The target is a bacterial SRPBCC domain-containing protein.

Target sequence: MKSLSSEIQIGAPIDLVWKVLTDFANWKDWNPMVTRAEGDAAVGSKLRITMRGPDGKDAMKYEANVITSSAPKSFRWRATAMAGFMLTNDRVFELREEDGRTVFTNREEFKGLMLPLFSGKMSEFVVPMLEEMNKALKAKAEGKS

Starting antibody Fv, numbered sequentially along each chain: VH: DVQLQESGPGLVKPSQSLSLTCSVTGYSDEFFVTWNWIRQFPGNKLEWMGYIDFLGYTRYNPSLKNRVSITRDTSKNQFFLKLNSVTAEDTARYYCTRQQGAISYWGQGTLVTVSA VL: DIVMTQSQKFMSTSVGDRVSITCKASQNVDSYLAWYQQKPGQSPKLLIYSASSRHTGVPDRFTGSGSGTDFTLTINNMKSEDLADYFCQQDKNLPMTFGAGTKLELK

A model of the two together, with the target as the first chain:
């Protein structure tokens, strides 16, 4: 298993950050990594995500299933490439309060038989996307977007 | 099964631009796929030129980044190489490839000669 | 750039021989190393990835070994169809780089 994460401190209450984060229909308005997101945070529900390319157009579409959702603290979705044993990608959002601020951890977890083929390059693709989403969530939750 | 086919002019004059197309056929998933351009010089030396990834982001060999650009048209399953300001030293066989961890799919390659 | 060195450009061999082709990286590439076979007039074909994993359809007589900076491709019971150029390639750091190749020839 390989895990890649980025963390950011947000000057907003945890319940507000959770609401912004899990309102997938409005991700297109603040999250620079997507052009569209559909679904809700209920366990077992299906999310449909369209990634934004560097030209601002649709890049790739995928589906994920919500695995855990414990408002306002943690959320996990799972997407599978090929068959699940080949490669599985979990997206994990975690929130905690610290000194009147919210700490947001944005994590990607990868596992499966194909993982060794990718692991040396994954951080170059993944970490910048986590960081950009984190900055955008911070701006949105703080009322700066 | 994935197949790749290069196409474009085989002869280019010095100082002009080289433009090639890679056409991709066959079924495959796109997770963590990169689409590379790799060239092979006379004498067999292989050089990676750059890639475009499954999200459309590009990376280039630093030795070429000012001259090379790679783009794609996902509606046609094609990606493209443009190499500016060519010289005779750019004469090579140009391959497009699909990499998903390893580079398991190579086109047949197309010979490009740069000559006056 | 990481330089990949294949010290022998040519190797003379016979059918049935055990052949070892070496590749040395100028710095640590862990196991992010692949081996390719290229026959005259053909594109390269992947043989080995991740230093020691055989690609689908590659005969068991091909084995890869090594990690870090020193790598070997071994062909057991060499066959006439194995006469080709062999290239190593690292994919630890961009730009990915290739060795200059080793050509197997009949004695």
């Amino acid at each position: 298993m390989k895990s890649l994460s980025s963390e950011i401190q947000i000057g907003a209450p945890i319940d507000l950050v959770w609401k912004v984060l899990t309102d997938f229909a409005n991700w297109k308005d603040w999250n620079p990594m997507v052009t569209r997101a559909e679904g809700d945070a209920a366990v077992g529900s299906k999310l449909r995500i369209t990634m934004r390319g560097p030209d601002g157009k649709d890049a790739m579409k995928y589906e994920a299933n919500v695995i855990t959702s414990s408002a306002p603290k943690s959320f996990r979705w799972r997407a599978t490439a090929m068959a699940g044993f080949m490669l599985t990608n979990d997206r994990v959002f975690e929130l905690r309060e610290e000194d009147g601020r919210t700490v947001f951890t944005n994590r990607e977890e990868f596992k499966g038989l194909m993982l060794p083929l990718f692991s040396g390059k994954m951080s170059e693709f993944v970490v910048p996307m986590l960081e950009e989403m984190n900055k955008a969530l911070k701006a949105k939750a703080e009322g700066k977007s | 099964d994935v197949q790749l086919q290069e196409s474009g002019p085989g002869l280019v004059k010095p100082s002009q631009s080289l433009s090639l197309t890679c056409s991709v056929t066959g079924y495959s998933d796109e997770f963590f796929v990169t689409w590379n351009w790799i060239r092979q010089f006379p004498g067999n030396k292989l050089e990676w030129m750059g890639y475009i990834d499954f999200l459309g982001y590009t990376r280039y060999n630093p030795s070429l980044k000012n001259r090379v650009s790679i783009t794609r048209d996902t509606s046609k399953n094609q990606f493209f190489l443009k190499l500016n300001s060519v010289t005779a030293e750019d004469t090579a066989r140009y391959y497009c490839t699909r990499q998903q961890g390893a580079i398991s799919y190579w086109g047949q390659g197309t010979l490009v000669t740069v000559s006056a | 750039d990481i330089v990949m060195t294949q010290s022998q450009k040519f190797m003379s061999t016979s059918v049935g021989d055990r052949v070892s082709i070496t590749c040395k990286a100028s710095q640590n590439v862990d196991s992010y190393l692949a081996w390719y076979q290229q026959k005259p007039g053909q594109s390269p074909k992947l043989l080995i990835y991740s230093a020691s994993s055989r690609h689908t359809g590659v005969p068991d007589r091909f084995t890869g070994s090594g990690s870090g900076t020193d790598f070997t491709l071994t062909i057991n019971n060499m066959k006439s169809e194995d006469l080709a150029d062999y290239f190593c390639q690292q994919d630890k750091n961009l730009p990915m780089t290739f060795g200059a190749g080793t050509k197997l020839e009949l004695k």

All structures and binding effects described here are model predictions, not experimental findings.

## Mutant 1

Q: Is the mutant with heavy-chain D53Y and G56M and light-chain Y49F predicted to bind worse than the starting design, our initial reference?

A: Yes, worse. In the reference, heavy-chain D53 rests against target F125, heavy-chain G56 grazes target P54, and light-chain Y49 meets target L117. The larger heavy-chain residues may crowd the interface, but the mutant cannot be placed reliably, so the cause is uncertain. The reference stays.

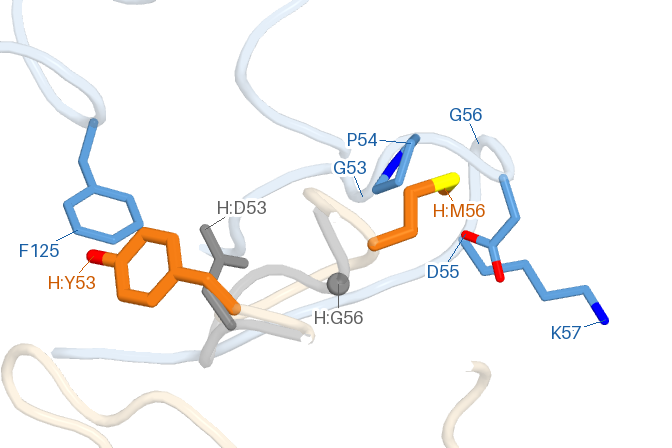
Heavy-chain D53Y and G56M overlaid on the reference pose near target P54 and F125, with old side chains gray, new ones orange and target residues blue. Only one of the repeated predictions is pictured each time, with dashes for its possible hydrogen bonds; the description keeps to bonds found in a majority of the models.

## Mutant 2

Q: If we swap in heavy-chain D29F, F54Y and S104T, is the predicted hold on the target any different?

A: Yes, it holds on better. In CDR-H1, D29 touched only target M82, whereas F29 lies against target A81, M82, L87 and F118, a nonpolar patch that plausibly disfavors a charge. Heavy-chain Y54 keeps target M60 and adds F125, while position 104 makes no lasting contact either way. The three mutations cannot be credited separately, and all enter the new reference.

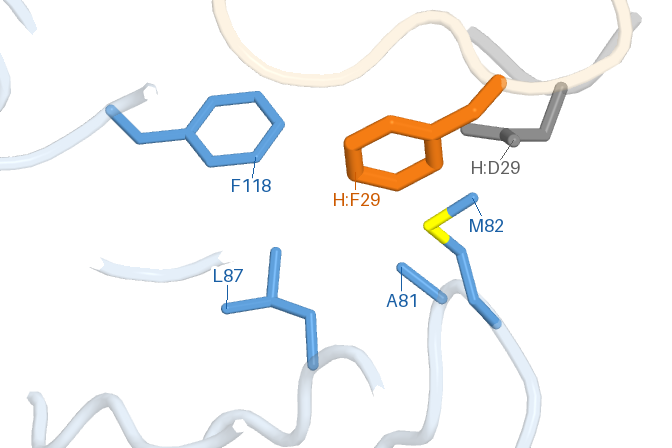
Heavy-chain D29F beside target A81, M82, L87 and F118.

## Mutant 3

Q: Do heavy-chain F29S and F31I make the antibody bind less or more avidly than the reference in the model?

A: More avidly. Heavy-chain S29 gives up target L87 and F118 but keeps M82 and hydrogen-bonds to the A81 backbone. Heavy-chain I31 retains target M60 and A81, trading Y62 for M82. Position 29 apparently needs no ring, so shedding its charge may have mattered more than gaining bulk. This mutant becomes the reference.

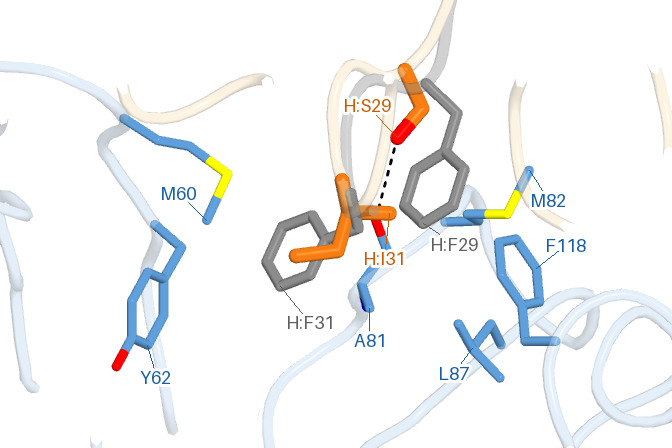
Heavy-chain F31I and F29S near target M60, Y62, A81 and M82.

## Mutant 4

Q: Is the mutant with heavy-chain I31F and T34D predicted to be better, worse or the same for binding?

A: Far worse. Heavy-chain I31 lay against target M60, A81 and M82, and heavy-chain T34 against target F125. No dependable pose emerges for the mutant. Phenylalanine has been tolerated at 31 before, so suspicion falls on the new charge, perhaps unwelcome where heavy-chain D53 already borders F125. The reference is unchanged.

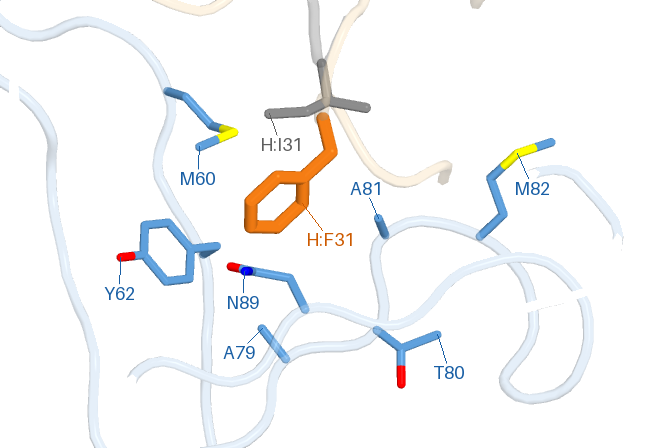
Heavy-chain I31F near target M60, Y62, A81 and M82.

## Mutant 5

Q: Should heavy-chain G101D and I103V and light-chain D91E go into the affinity-maturation round?

A: No; they are predicted to undermine binding severely. In CDR-H3, G101 skimmed target L117 and F118, and I103 leaned on L117. Light-chain D91 held target K121 through a salt bridge and a backbone hydrogen bond. An acid beside nonpolar residues could be costly, as could lengthening the salt-bridge partner, but there is no trustworthy pose to check.

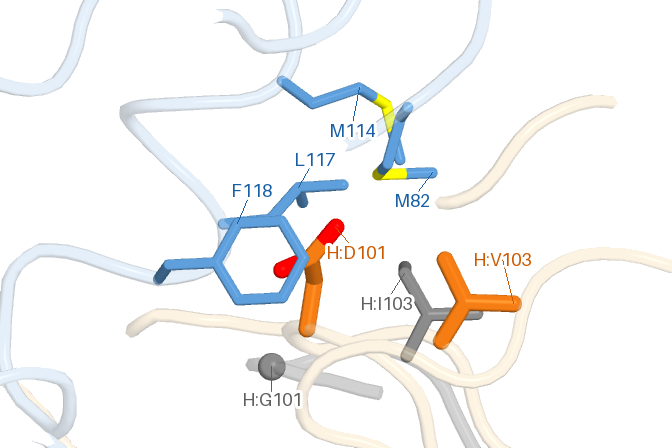
Heavy-chain G101D and I103V overlaid on the reference pose near target L117 and F118.

## Mutant 6

Q: Evaluate heavy-chain I31F, T34D and D53N: is the predicted binder better, worse or equivalent?

A: Far better, and it becomes the reference. The pose shifts. Heavy-chain F31 meets target M60, Y62 and A79, D34 leaves target F125 for a salt bridge with K121, and N53 stays against F125. Heavy-chain L55 gains target M60 and F125, while heavy-chain F32 gains target N89 and loses F118, F125 and V126.

Only D53N separates this from mutant 4, so it is decisive in this background. A likely reason is that aspartates at both 34 and 53 repel each other, whereas asparagine keeps the shape without the charge.

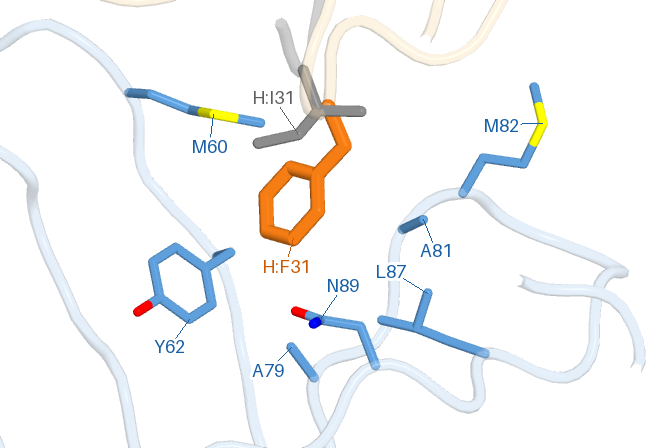
Heavy-chain I31F near target M60, Y62 and A79.

## Mutant 7

Q: Is the mutant with heavy-chain Y27H and Y57D and light-chain L94F expected to bind worse than the reference?

A: Yes, far worse, so it is dropped. Heavy-chain Y57 hydrogen-bonded to the target R52 backbone and covered G53, P54 and F125, a spread that aspartate is probably too short to match. Light-chain L94 sat against target K121 and E124, and heavy-chain Y27 had no stable contact. The mutant's placement is too uncertain to apportion blame.

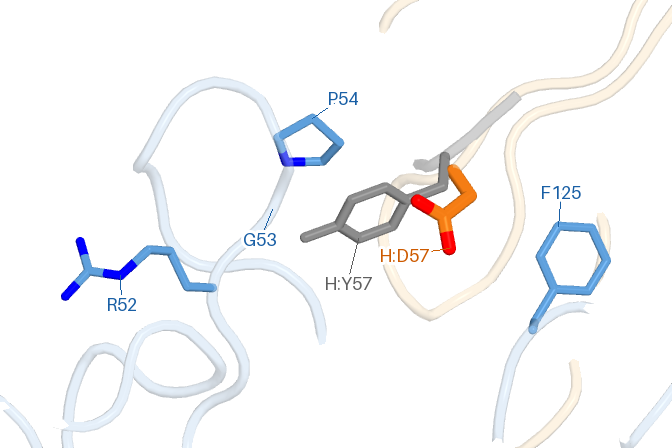
Heavy-chain Y57D near target R52, G53, P54 and F125.

## Mutant 8

Q: With heavy-chain Q99L and Q100Y and light-chain Y32S, does the modelled hold on the target change?

A: Yes, it loses much of its hold. Leucine at heavy-chain 99 cannot keep glutamine's hydrogen bond to target K121. Light-chain S32 loses the tyrosine's contacts with target F118, S119 and G120. Heavy-chain Y100 exchanges target L117 for M82 and F118 as the pose moves, which apparently fails to compensate. The reference stands.

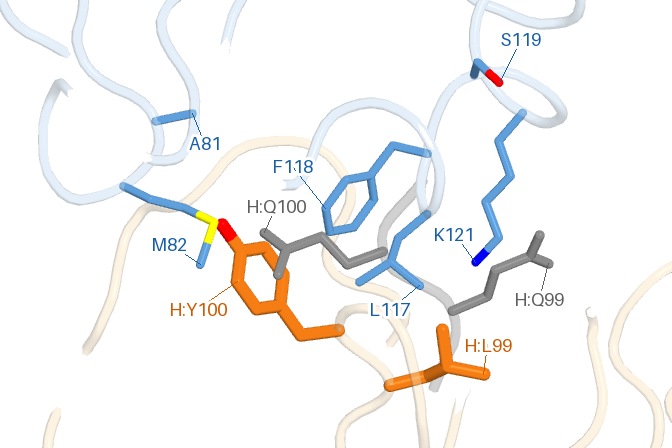
Heavy-chain Q100Y and Q99L near target M82, L117, F118 and K121.

## Mutant 9

Q: Is the mutant with heavy-chain Y57Q, Q99Y and G101M predicted to bind less or more avidly than the reference?

A: Far less avidly, and it is set aside. No reliable pose is found. The mutations remove the heavy-chain Y57 ring from target P54 and F125 and replace Q99, which bonded to target K121. Methionine may also be too large at heavy-chain 101, where glycine brushed target P116 through S119 and M122.

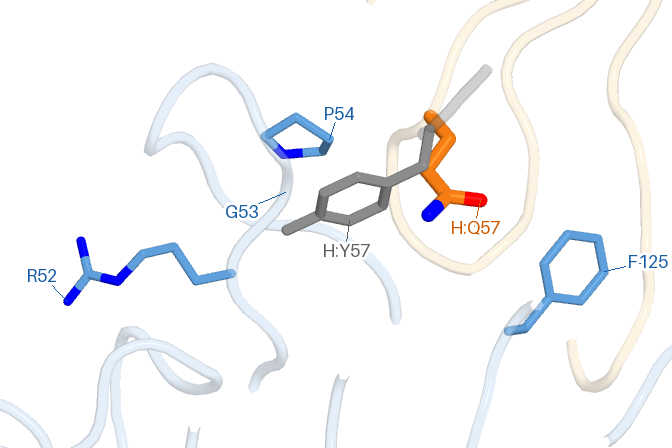
Heavy-chain Y57Q beside target R52, G53, P54 and F125.

## Mutant 10

Q: Do heavy-chain F32Y, Y54V and Y57M leave predicted binding better, worse or the same?

A: Far worse. Heavy-chain F32 nestled among target N89, F110 and M122, where an extra hydroxyl may not fit. Valine shortens heavy-chain 54, which touched target M60, and methionine cannot supply the ring or hydroxyl of heavy-chain Y57. These remain inferences, since the mutant docks unconvincingly. The reference is kept.

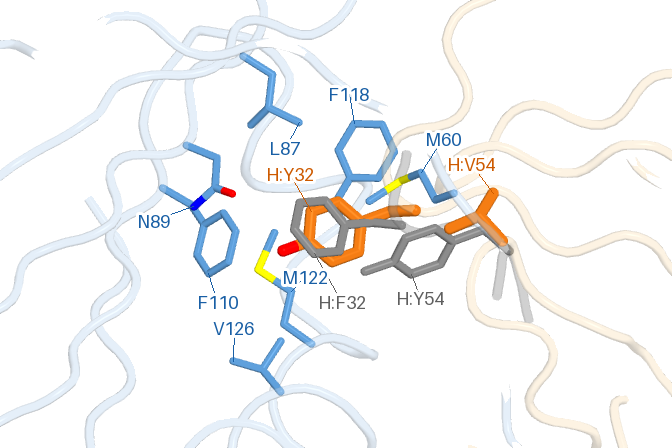
Heavy-chain F32Y and Y54V near target M60, N89, F110 and M122.

## Mutant 11

Q: Do heavy-chain Y51N and light-chain N93F belong in the affinity-maturation round?

A: No; predicted binding falls sharply. Light-chain N93 hydrogen-bonded to target E124, heavy-chain Y51 lightly touched target K121 and F125, and neither replacement keeps a lasting contact. The pose shifts, breaking the heavy-chain D34 salt bridge to K121 and the heavy-chain Y57 bond to target R52. The replaced residues may help position their neighbors.

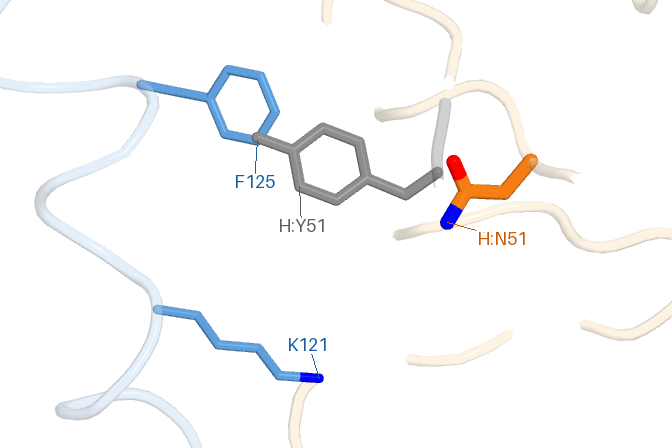
Heavy-chain Y51N beside target K121 and F125.

## Mutant 12

Q: Evaluate heavy-chain F31H, Y51M and L55I: better, worse or equivalent in the model?

A: Far worse, so the reference remains. Heavy-chain H31 keeps target M60 but trades Y62 and A79 for A81. Heavy-chain I55 retains target M51, A59 and M129 but loses M60 and F125, suggesting that branching matters here. Heavy-chain M51 sits more firmly on target K121 and F125, yet the heavy-chain Y57 bond to target R52 disappears.

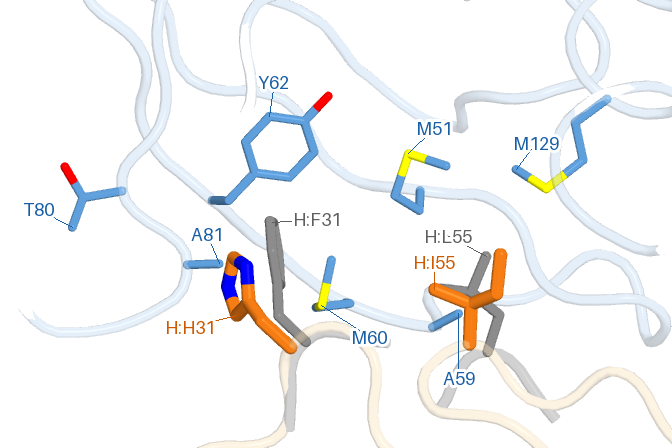
Heavy-chain L55I and F31H near target M51, M60, Y62 and M129.

## Mutant 13

Q: Is the mutant with heavy-chain S29D, W35Y and Q99E predicted to be a worse binder than the reference?

A: Yes, far worse, and it is discarded. Heavy-chain E99 turns a hydrogen bond with target K121 into a salt bridge, and light-chain D91 forms another. With heavy-chain D34 also present, the site may be too acidic. Heavy-chain 29, out of contact in the reference, now puts a charge against target M82. Heavy-chain 35 has no steady contact as either residue, so any effect there is probably indirect.

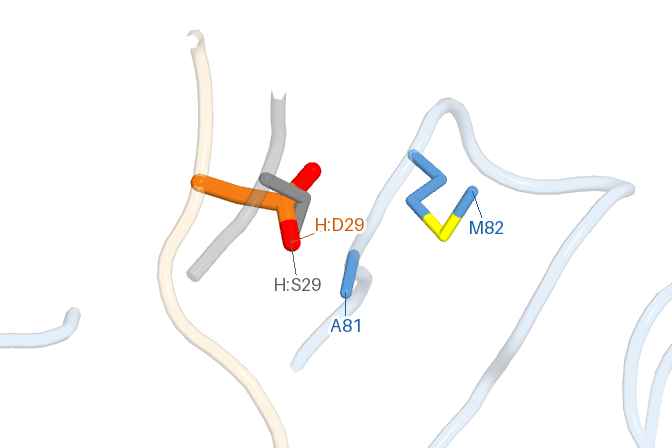
Heavy-chain S29D beside target A81 and M82.

## Mutant 14

Q: If we swap in heavy-chain Y27I, Q100W and G101N, is the antibody expected to hold on differently?

A: Yes, far more weakly. Heavy-chain W100 keeps target L117 and adds L87 and M114, N101 presses on target L117 and F118, and position 27 stays out of contact. However, heavy-chain A102 loses its backbone hydrogen bond to target P116, and heavy-chain F32 loses target N89. Extra bulk may disturb how CDR-H3 sits. The reference holds.

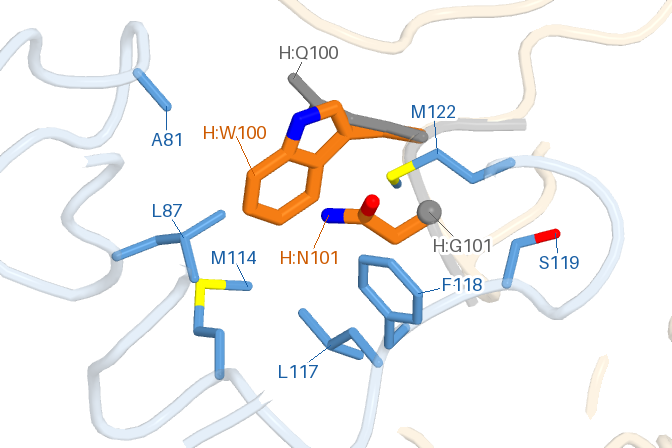
Heavy-chain Q100W and G101N near target L87, M114, L117 and F118.

## Mutant 15

Q: With heavy-chain L55K and G56W and light-chain Y32Q, is predicted binding less or more avid?

A: Far less avid, so these are not adopted. Lysine brings charge where heavy-chain L55 lay among target M51, A59, M60, F125 and M129. Tryptophan may crowd target P54, and light-chain Q32 lacks the ring that covered target F118 through G120. Without a credible pose, none can be singled out.

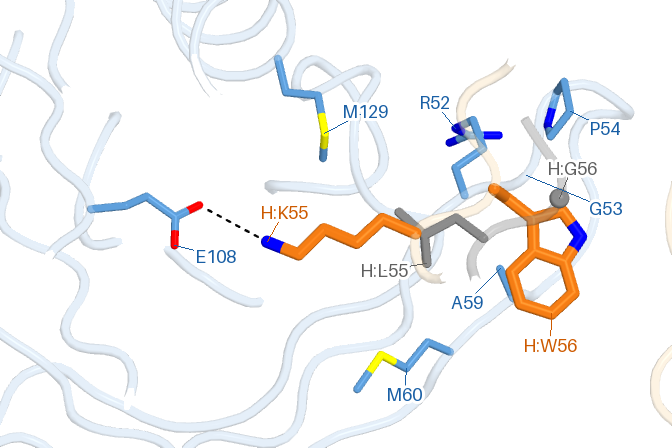
Heavy-chain L55K and G56W near target M51's neighbor R52, P54, M60 and M129.

## The resulting design

Mutant 6 is the best overall and is predicted to bind far better than the start. It carries heavy-chain D29S, T34D, D53N, F54Y and S104T, with position 31 back at phenylalanine.

Final sequence: VH: DVQLQESGPGLVKPSQSLSLTCSVTGYSSEFFVDWNWIRQFPGNKLEWMGYINYLGYTRYNPSLKNRVSITRDTSKNQFFLKLNSVTAEDTARYYCTRQQGAITYWGQGTLVTVSA VL: DIVMTQSQKFMSTSVGDRVSITCKASQNVDSYLAWYQQKPGQSPKLLIYSASSRHTGVPDRFTGSGSGTDFTLTINNMKSEDLADYFCQQDKNLPMTFGAGTKLELK

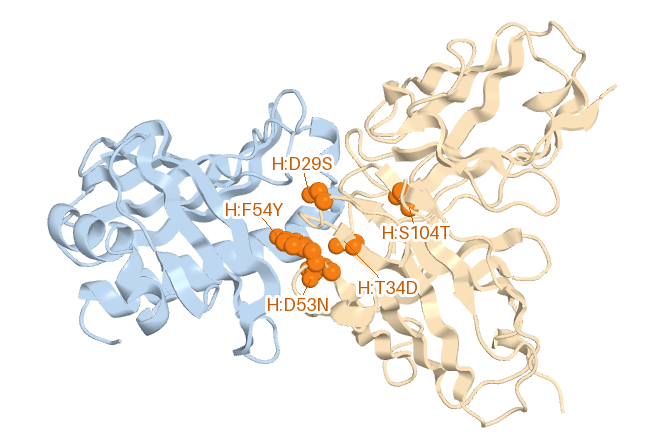
The whole final complex, with the target pale blue, the binder pale orange and side chains that differ from the start as orange spheres.

## What the target wants

Since mutations came in groups, most preferences are inferred. The predictions favor nonpolar and aromatic heavy-chain side chains over the target's hydrophobic surface: F31 and Y54 at target M60, F32 at target F110 and M122, L55 at target M51 and M129, and Y57 across target P54 and F125. Light-chain Y32 similarly covers target F118 through G120.

They also favor balanced polar partners. Target K121 takes heavy-chain D34 and Q99 and the backbone of light-chain D91 and K92, provided heavy-chain 53 is asparagine rather than aspartate. Target E124 pairs with heavy-chain R59 and light-chain N93 and L94.

The predictions argue against further acids around target K121, charge at heavy-chain 29 or 55, loss of heavy-chain Y57, and added bulk at heavy-chain G56, Q100 or G101.